The target is a tetratricopeptide repeat protein from Leptospira.

Target sequence: MKKLLLTIILLAINFSVKAGESSYLNDDVSSLIGQYDNETLAAISNELVKMANEEEGMGEFDLASTHYDRAIKIREAIGMKTHKSFASIQYLASQAYSKAGNFCEASLYAKKASDAFREHGIAKFEQKAELESKEFAKACAVVAVR

Starting binder: MPSFEELLEELEDRIGEDLLEELILYGNGVVDEEPELSPEDEEALEEVVDRFAEREGLEGLPPDQRRWFFFRAAFLFEFFSDDEDD

This is the structural model for those sequences.
């Protein structure tokens, strides 16, 4: 009983520290865009991708997908939609969303990634992302009917 | 201490471009088929991943997780960099 309670407290403290570590990383994207220049916003987006990658590696797919999504929205706002990094992050976001069970978002990002990979001529990823977009769309329709 | 790019180039020199590409794709879930590694290729991979882990402070992770982060870094390096996008 005491050991279990102490373990729960330590887990709660650890989660609390993680949740508050980088408060600007949790801010609304529109607020961030109003506060920082493009160079700083690009750096924030890079930090979000790094955080999302670490969370994905630990199996925290809800957190990872959220941070990938925020990183994408920042890059879109600062004019990076034609960059390879934009395509790559959209692909990673689709994978994180699907592992989190969020198939509608996964389908959307997989399709965007497929289109972007096509524009960059990256056929291996284009074909994979296009197939997955259709599979995720089917899964999204099933969940939505429920 | 070698940069991530230098580590990646060292691995490519030792195992070849084709095998490295397949490992990166497999490690990131793009392809489902696991590449076949000779004992020499596996040793090369382990040596480079160990140096990557030392560089990034990942020595405490299981070997499989160190490889996962290495191949994710390789994926992002190849496709995250926009300097030569034309």
């Amino acid at each position: 009983m005491k050991k279990l309670l102490l373990t729960i407290i330590l887990l709660a403290i650890n989660f609390s520290v993680k949740a508050g570590e980088s408060s600007y990383l949790n801010d609304d994207v529109s607020s961030l865009i109003g506060q920082y220049d493009n160079e700083t916003l690009a750096a924030i987006s890079n930090e979000l991708v790094k955080m999302a990658n670490e969370e994905e590696g630990m199996g925290e797919f809800d957190l990872a997908s959220t941070h990938y999504d925020r990183a994408i929205k920042i890059r879109e706002a600062i004019g990076m939609k034609t960059h390879k990094s934009f395509a790559s992050i959209q692909y990673l976001a689709s994978q994180a969303y699907s592992k989190a069970g969020n198939f509608c978002e996964a389908s959307l990002y997989a399709k965007k990634a497929s289109d972007a990979f096509r524009e960059h001529g990256i056929a291996k990823f284009e074909q994979k992302a296009e197939l997955e977009s259709k599979e995720f769309a089917k899964a999204c329709a099933v969940v939505a009917v429920r | 201490m070698p940069s991530f790019e230098e580590l990646l180039e060292e691995l490519e020199d030792r195992i070849g471009e084709d095998l490295l590409e397949e490992l990166i794709l497999y490690g990131n879930g793009v392809v489902d088929e696991e590449p076949e590694l000779s004992p020499e290729d596996e040793e090369a991979l382990e040596e480079v991943v160990d140096r990557f882990a030392e560089r990034e402070g990942l020595e405490g992770l299981p070997p499989d997780q160190r490889r996962w982060f290495f191949f994710r870094a390789a994926f992002l390096f190849e496709f995250f960099s926009d300097d030569e996008d034309d």

All structures and binding effects here are computed from modelled interfaces, not measured.

What happens if binder glutamate 22 changes to isoleucine and aspartate 82 to proline? Glu22 forms a salt bridge with target Lys124, and Asp82 hydrogen-bonds to target His83, Lys84 and Ser85.

Prediction: The variant binds more weakly than the incumbent, the best design so far. It has no reliable docked position, so its contacts are unknown, but neither new side chain can supply the old polar bonds.

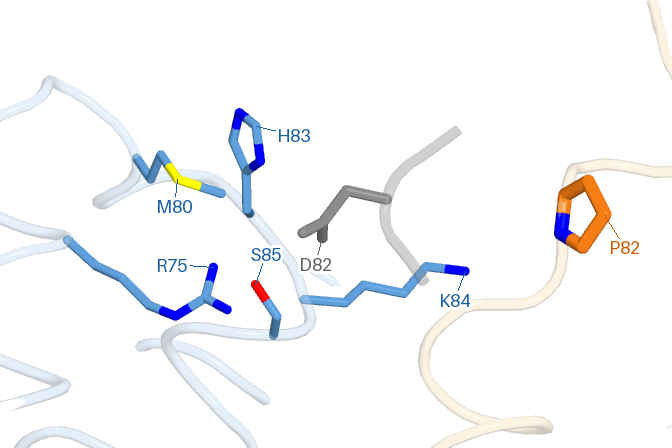
Binder aspartate 82 to proline, overlaid on the earlier pose near target His83, Lys84 and Ser85, with the old side chain gray, the new one orange and target residues blue. Only one of the repeated predictions is pictured each time, with dashes for its possible hydrogen bonds; the description keeps to bonds found in a majority of the models.

What about binder serine 81 to glutamate? This loop serine has no consistent contact with the target.

Prediction: The change is expected to hurt. The binder's placement becomes uncertain, and the old contacts do not explain why.

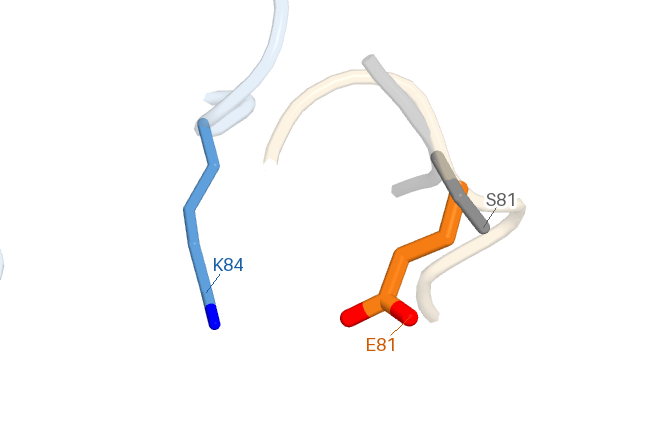
Binder serine 81 to glutamate, with target Lys84.

How does binder leucine 25 to phenylalanine fare alongside aspartate 82 to proline? Leu25 rests against target Lys124 and Phe125, while Asp82 bonds to the target's His83 to Ser85 stretch.

Prediction: Binding is expected to weaken, with no dependable pose. Proline restricts the backbone and may distort the loop, but it is never tried alone.

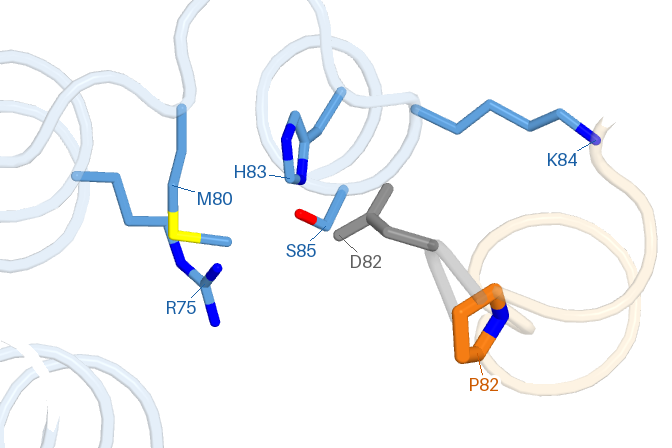
Binder aspartate 82 to proline on the earlier pose, near target His83, Lys84 and Ser85.

What follows from binder phenylalanine 80 to histidine? Phe80, on the fourth helix, nestles among target Asn46, Val49, Arg75, Ser85 and Ile89.

Prediction: This is predicted to weaken binding and leaves the docking unresolved. A smaller, more polar ring probably suits Val49 and Ile89 less well.

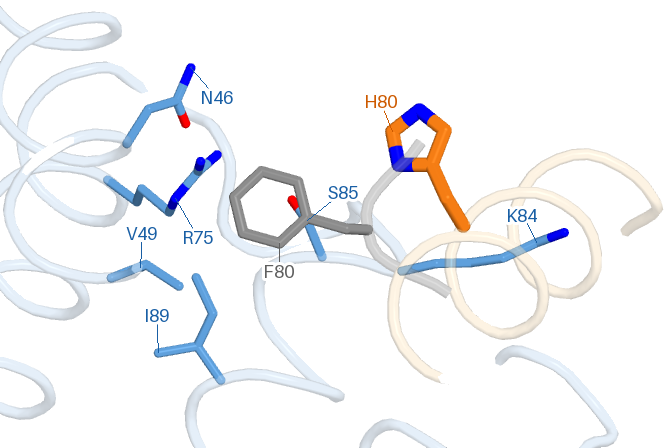
Binder phenylalanine 80 to histidine on the earlier pose, among target Val49, Arg75 and Ile89.

What if binder tryptophan 68 changes to threonine and phenylalanine 80 to glutamine? Trp68 covers target Asn53, Glu56 and Gly57, and Phe80 lies by target Val49 and Ile89.

Prediction: The pair is expected to hurt, and no trustworthy arrangement emerges. Losing either broad aromatic surface could be responsible.

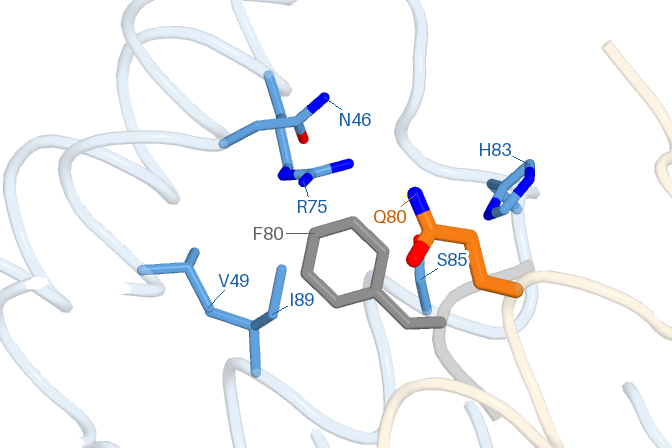
Binder phenylalanine 80 to glutamine, with target Asn46, Val49 and Ile89.

What do binder glutamate 22 to aspartate and aspartate 85 to glutamate do? Glu22 pairs with target Lys124. Asp85 touches target Lys84 and hydrogen-bonds to its backbone.

Prediction: The variant is predicted to bind more weakly, in an uncertain orientation. Both charges survive, so side-chain reach may matter at one or both sites.

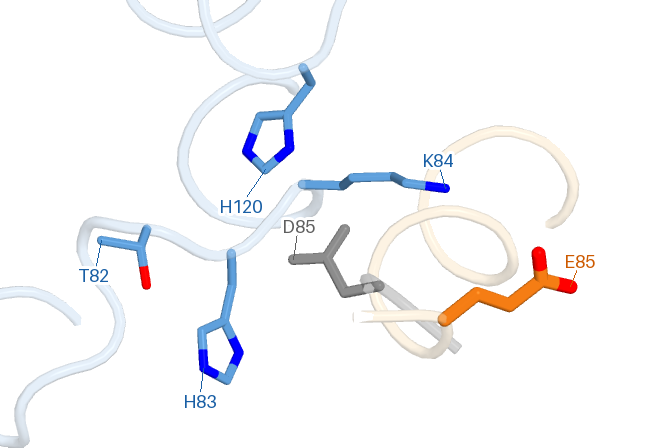
Binder aspartate 85 to glutamate on the earlier pose, near target His83 and Lys84.

How about binder phenylalanine 80 to leucine with aspartate 85 to serine? The ring contacts target Val49 and Ile89, and the acid bonds to target Lys84.

Prediction: Weaker binding is expected, without a settled pose. Leucine is hydrophobic but may fill the site poorly, though the shorter, uncharged serine could also be the cause.

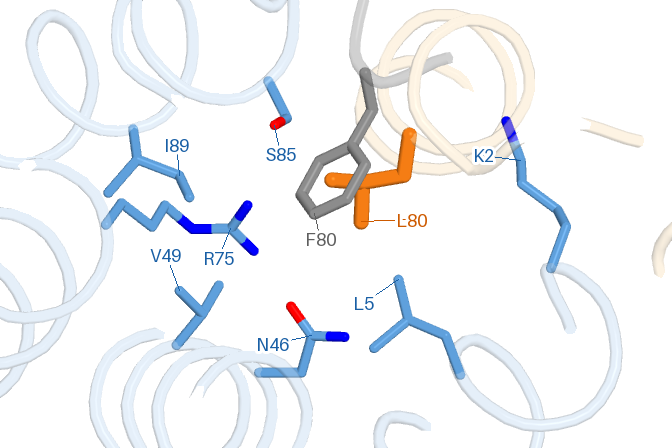
Binder phenylalanine 80 to leucine, with target Leu5, Val49 and Ile89.

What is the effect of binder aspartate 86 to glutamine? This terminal residue makes no lasting target contact.

Prediction: It is predicted to weaken binding. The complex becomes poorly defined, for reasons the contacts do not reveal.

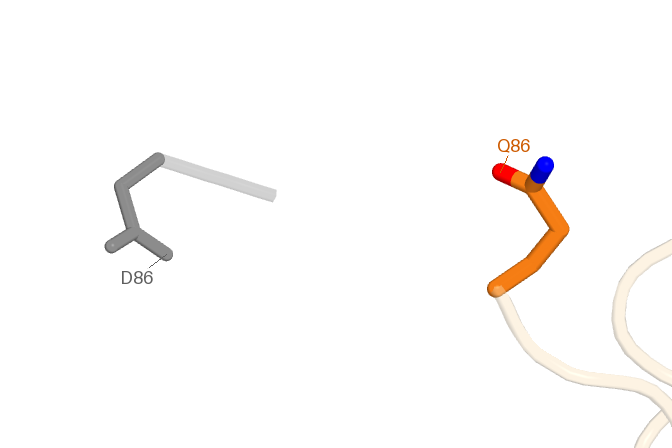
Binder aspartate 86 to glutamine on the earlier pose, with no target residue near enough to draw.

What comes of binder phenylalanine 79 to aspartate? Phe79 leans on target Phe125, and its backbone hydrogen-bonds to target Ser88.

Prediction: The change is expected to hurt, and the binder cannot be placed reliably. A short, charged group is probably a poor match for this hydrophobic patch.

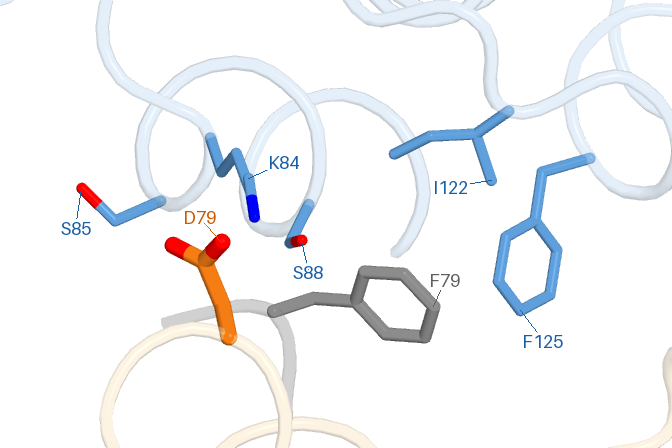
Binder phenylalanine 79 to aspartate on the earlier pose, near target Ser88, Ile122 and Phe125.

What if binder tryptophan 68 changes to arginine and arginine 72 to leucine? Trp68 lies over target Gly57. Arg72 forms a salt bridge with target Glu56, hydrogen-bonds to target Asn53 and Tyr68, and touches target Leu92.

Prediction: Binding is predicted to weaken, with no clear docking. Leucine cannot reproduce that polar network, but the missing tryptophan may matter too.

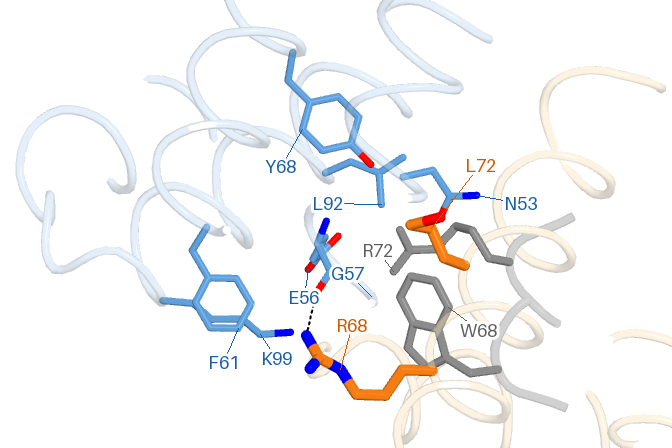
Binder arginine 72 to leucine and tryptophan 68 to arginine, with target Asn53, Glu56 and Tyr68.

How do binder valine 30 to tyrosine and aspartate 85 to lysine fare? Val30 sits against target Phe125, and Asp85 bonds to target Lys84.

Prediction: Together they are expected to hurt, leaving the pose in doubt. Tyrosine may crowd its site, or the new lysine may repel Lys84.

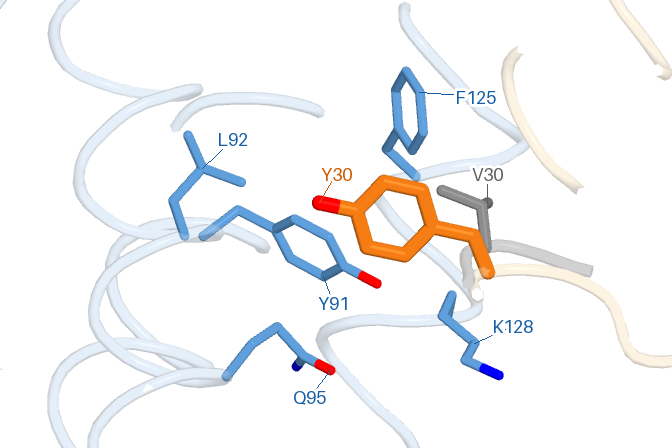
Binder valine 30 to tyrosine on the earlier pose, near target Tyr91, Phe125 and Lys128.

What about binder glutamate 21 to arginine with phenylalanine 80 to tyrosine? Glu21 has no regular target partner, whereas Phe80 contacts target Val49, Arg75 and Ile89.

Prediction: This variant is predicted to bind more weakly and has no convincing pose. The added hydroxyl may fit poorly, or the charge reversal may be unwelcome near target Lys124.

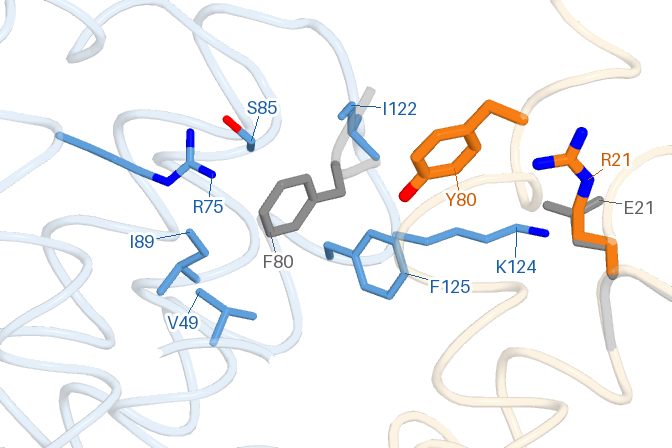
Binder phenylalanine 80 to tyrosine and glutamate 21 to arginine on the earlier pose, with target Val49, Ile89 and Lys124.

What does binder glutamate 84 to aspartate do? Glu84 only grazes target Lys84.

Prediction: Binding is expected to stay about the same, so the incumbent stands. Asp84 has no persistent contact, while binder Phe80 gains a backbone hydrogen bond with target Ser85. The old contact probably contributes little.

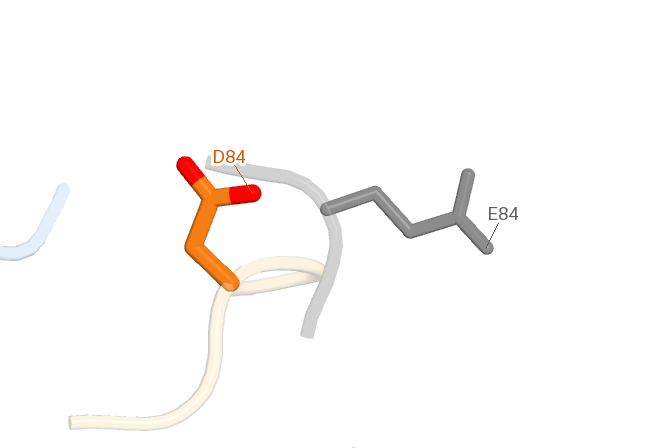
Binder glutamate 84 to aspartate, with the old binder overlaid on the new pose and no target residue near enough to draw.

What happens with binder phenylalanine 79 to methionine plus serine 81 to glutamate? Phe79 contacts target Ser88 and Phe125, and Ser81 has no stable partner.

Prediction: The variant is predicted to bind far more tightly and becomes the incumbent. Met79 touches target Lys84, Ser88, Phe117, Ile122 and Phe125, and forms a backbone hydrogen bond with target Ser85. Glu81 just brushes target Lys84. Binder Asp82 loses its bonds to target Ser85, while binder Asp83 gains a salt bridge with target Arg75 and a hydrogen bond to target His83.

Since Glu81 alone is expected to hurt, flexible methionine settling into the hydrophobic patch is a plausible explanation, though the two changes may depend on each other.

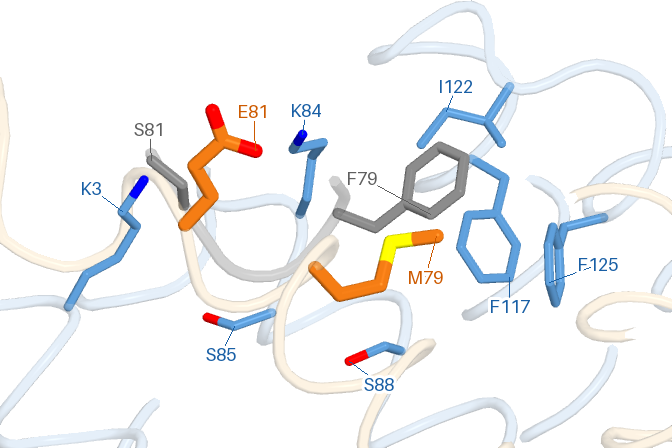
Binder phenylalanine 79 to methionine and serine 81 to glutamate, with target Lys84, Phe117, Ile122 and Phe125.

What follows from binder aspartate 83 to glutamate? In the incumbent, Asp83 pairs with target Arg75 and hydrogen-bonds to target His83 and Ser85.

Prediction: This is predicted to strengthen binding and is carried forward. Glu83 keeps those partners and now also lies against His83. Binder Glu78 and Glu81 gain backbone hydrogen bonds to target Lys84 and His83 respectively, though binder Trp68 loses touch with target Asn53. The extra reach may let the tail settle while preserving the salt bridge.

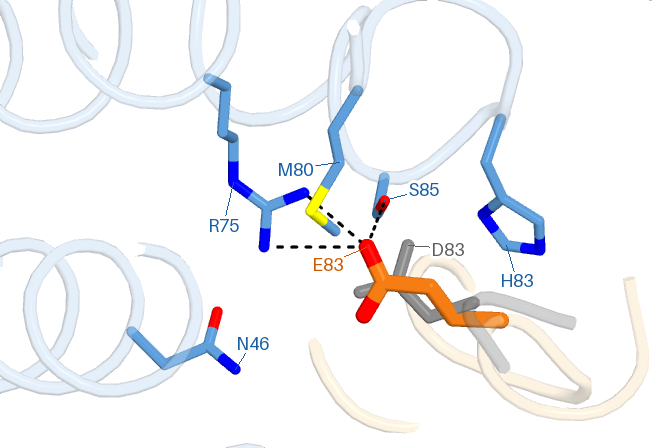
Binder aspartate 83 to glutamate, with target Arg75, His83 and Ser85.

What if binder leucine 25 changes to alanine and aspartate 86 to glutamine? Leu25 rests on target Lys124 and Phe125, and Asp86 now skims target His83.

Prediction: The pair is expected to hurt greatly, and the incumbent stays. Ala25 hardly reaches Lys124 and loses Phe125, while Gln86 remains marginal. The backbone bonds of binder Glu78 and Glu81 disappear, although binder Asp82 gains contacts. Lost hydrophobic packing is a likely cause, but Gln86 alone is also predicted to weaken the starting design's binding.

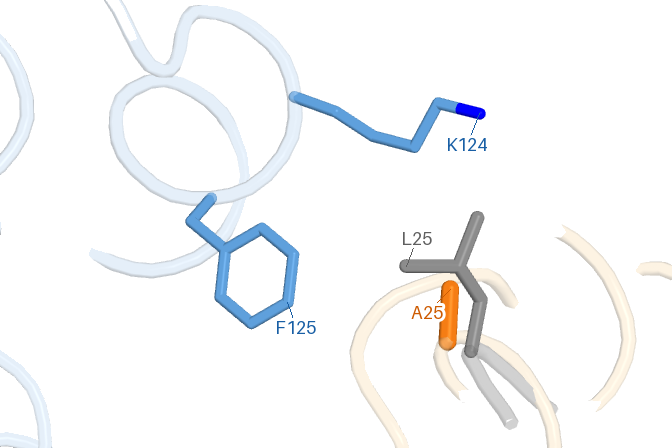
Binder leucine 25 to alanine, with target Lys124 and Phe125.

How do binder tyrosine 26 to tryptophan and valine 31 to tyrosine fare? Neither old residue consistently touches the target.

Prediction: Tighter binding is expected, and both changes are kept. Tyr31 hydrogen-bonds to target Lys124, while Trp26 makes no sustained contact. Binder Asn28 gains a backbone hydrogen bond to target Tyr91 and contact with target Phe125, as binder Met79 leaves target Phe117 and Phe125. Tyrosine's reach and hydroxyl may explain the gain, but an indirect effect of Trp26 remains possible.

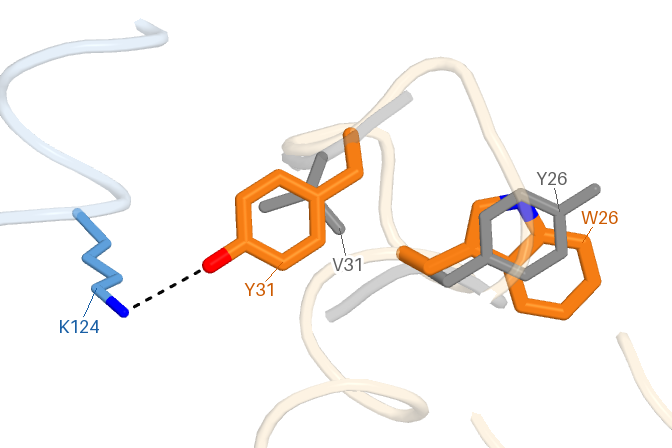
Binder valine 31 to tyrosine and tyrosine 26 to tryptophan, with target Lys124.

This variant is the overall best. It carries Trp26, Tyr31, Met79, Glu81 and Glu83, has a confidently modelled interface, and is predicted to bind far more tightly than the start.

Final binder: MPSFEELLEELEDRIGEDLLEELILWGNGVYDEEPELSPEDEEALEEVVDRFAEREGLEGLPPDQRRWFFFRAAFLFEMFEDEEDD

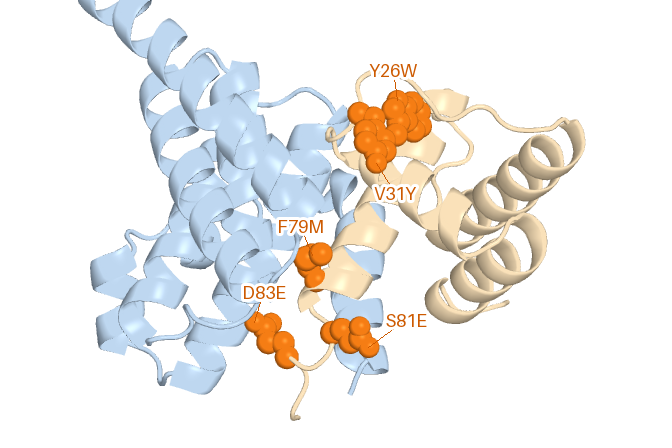
The final complex, with the target pale blue, the binder pale orange and side chains that differ from the start as orange spheres.

The predictions favor a largely hydrophobic fourth binder helix with polar anchors. Binder Phe75 meets target Leu92 and Phe125, flexible Met79 (introduced with Glu81) meets target Ile122, and Phe80 meets target Leu5 and Ile89. Binder Trp68 and Phe69 cover target Gly57, beside Arg72 and its salt bridge to target Glu56. Binder Phe4, Phe52, Leu58, Leu76 and Phe77 contact the target's hydrophobic N-terminal helix, though no variant tests them.

At the edges, the predictions favor a long acid at binder position 83 for target Arg75, hydrophobic Leu25 and Val30 against target Phe125, and Tyr31 (introduced with Trp26) reaching target Lys124. They argue against aspartate at binder position 79 and histidine at 80. More tentatively, because these changes come in pairs, they disfavor other replacements for binder Phe80, proline at 82, and giving up Leu25, Trp68 or Arg72.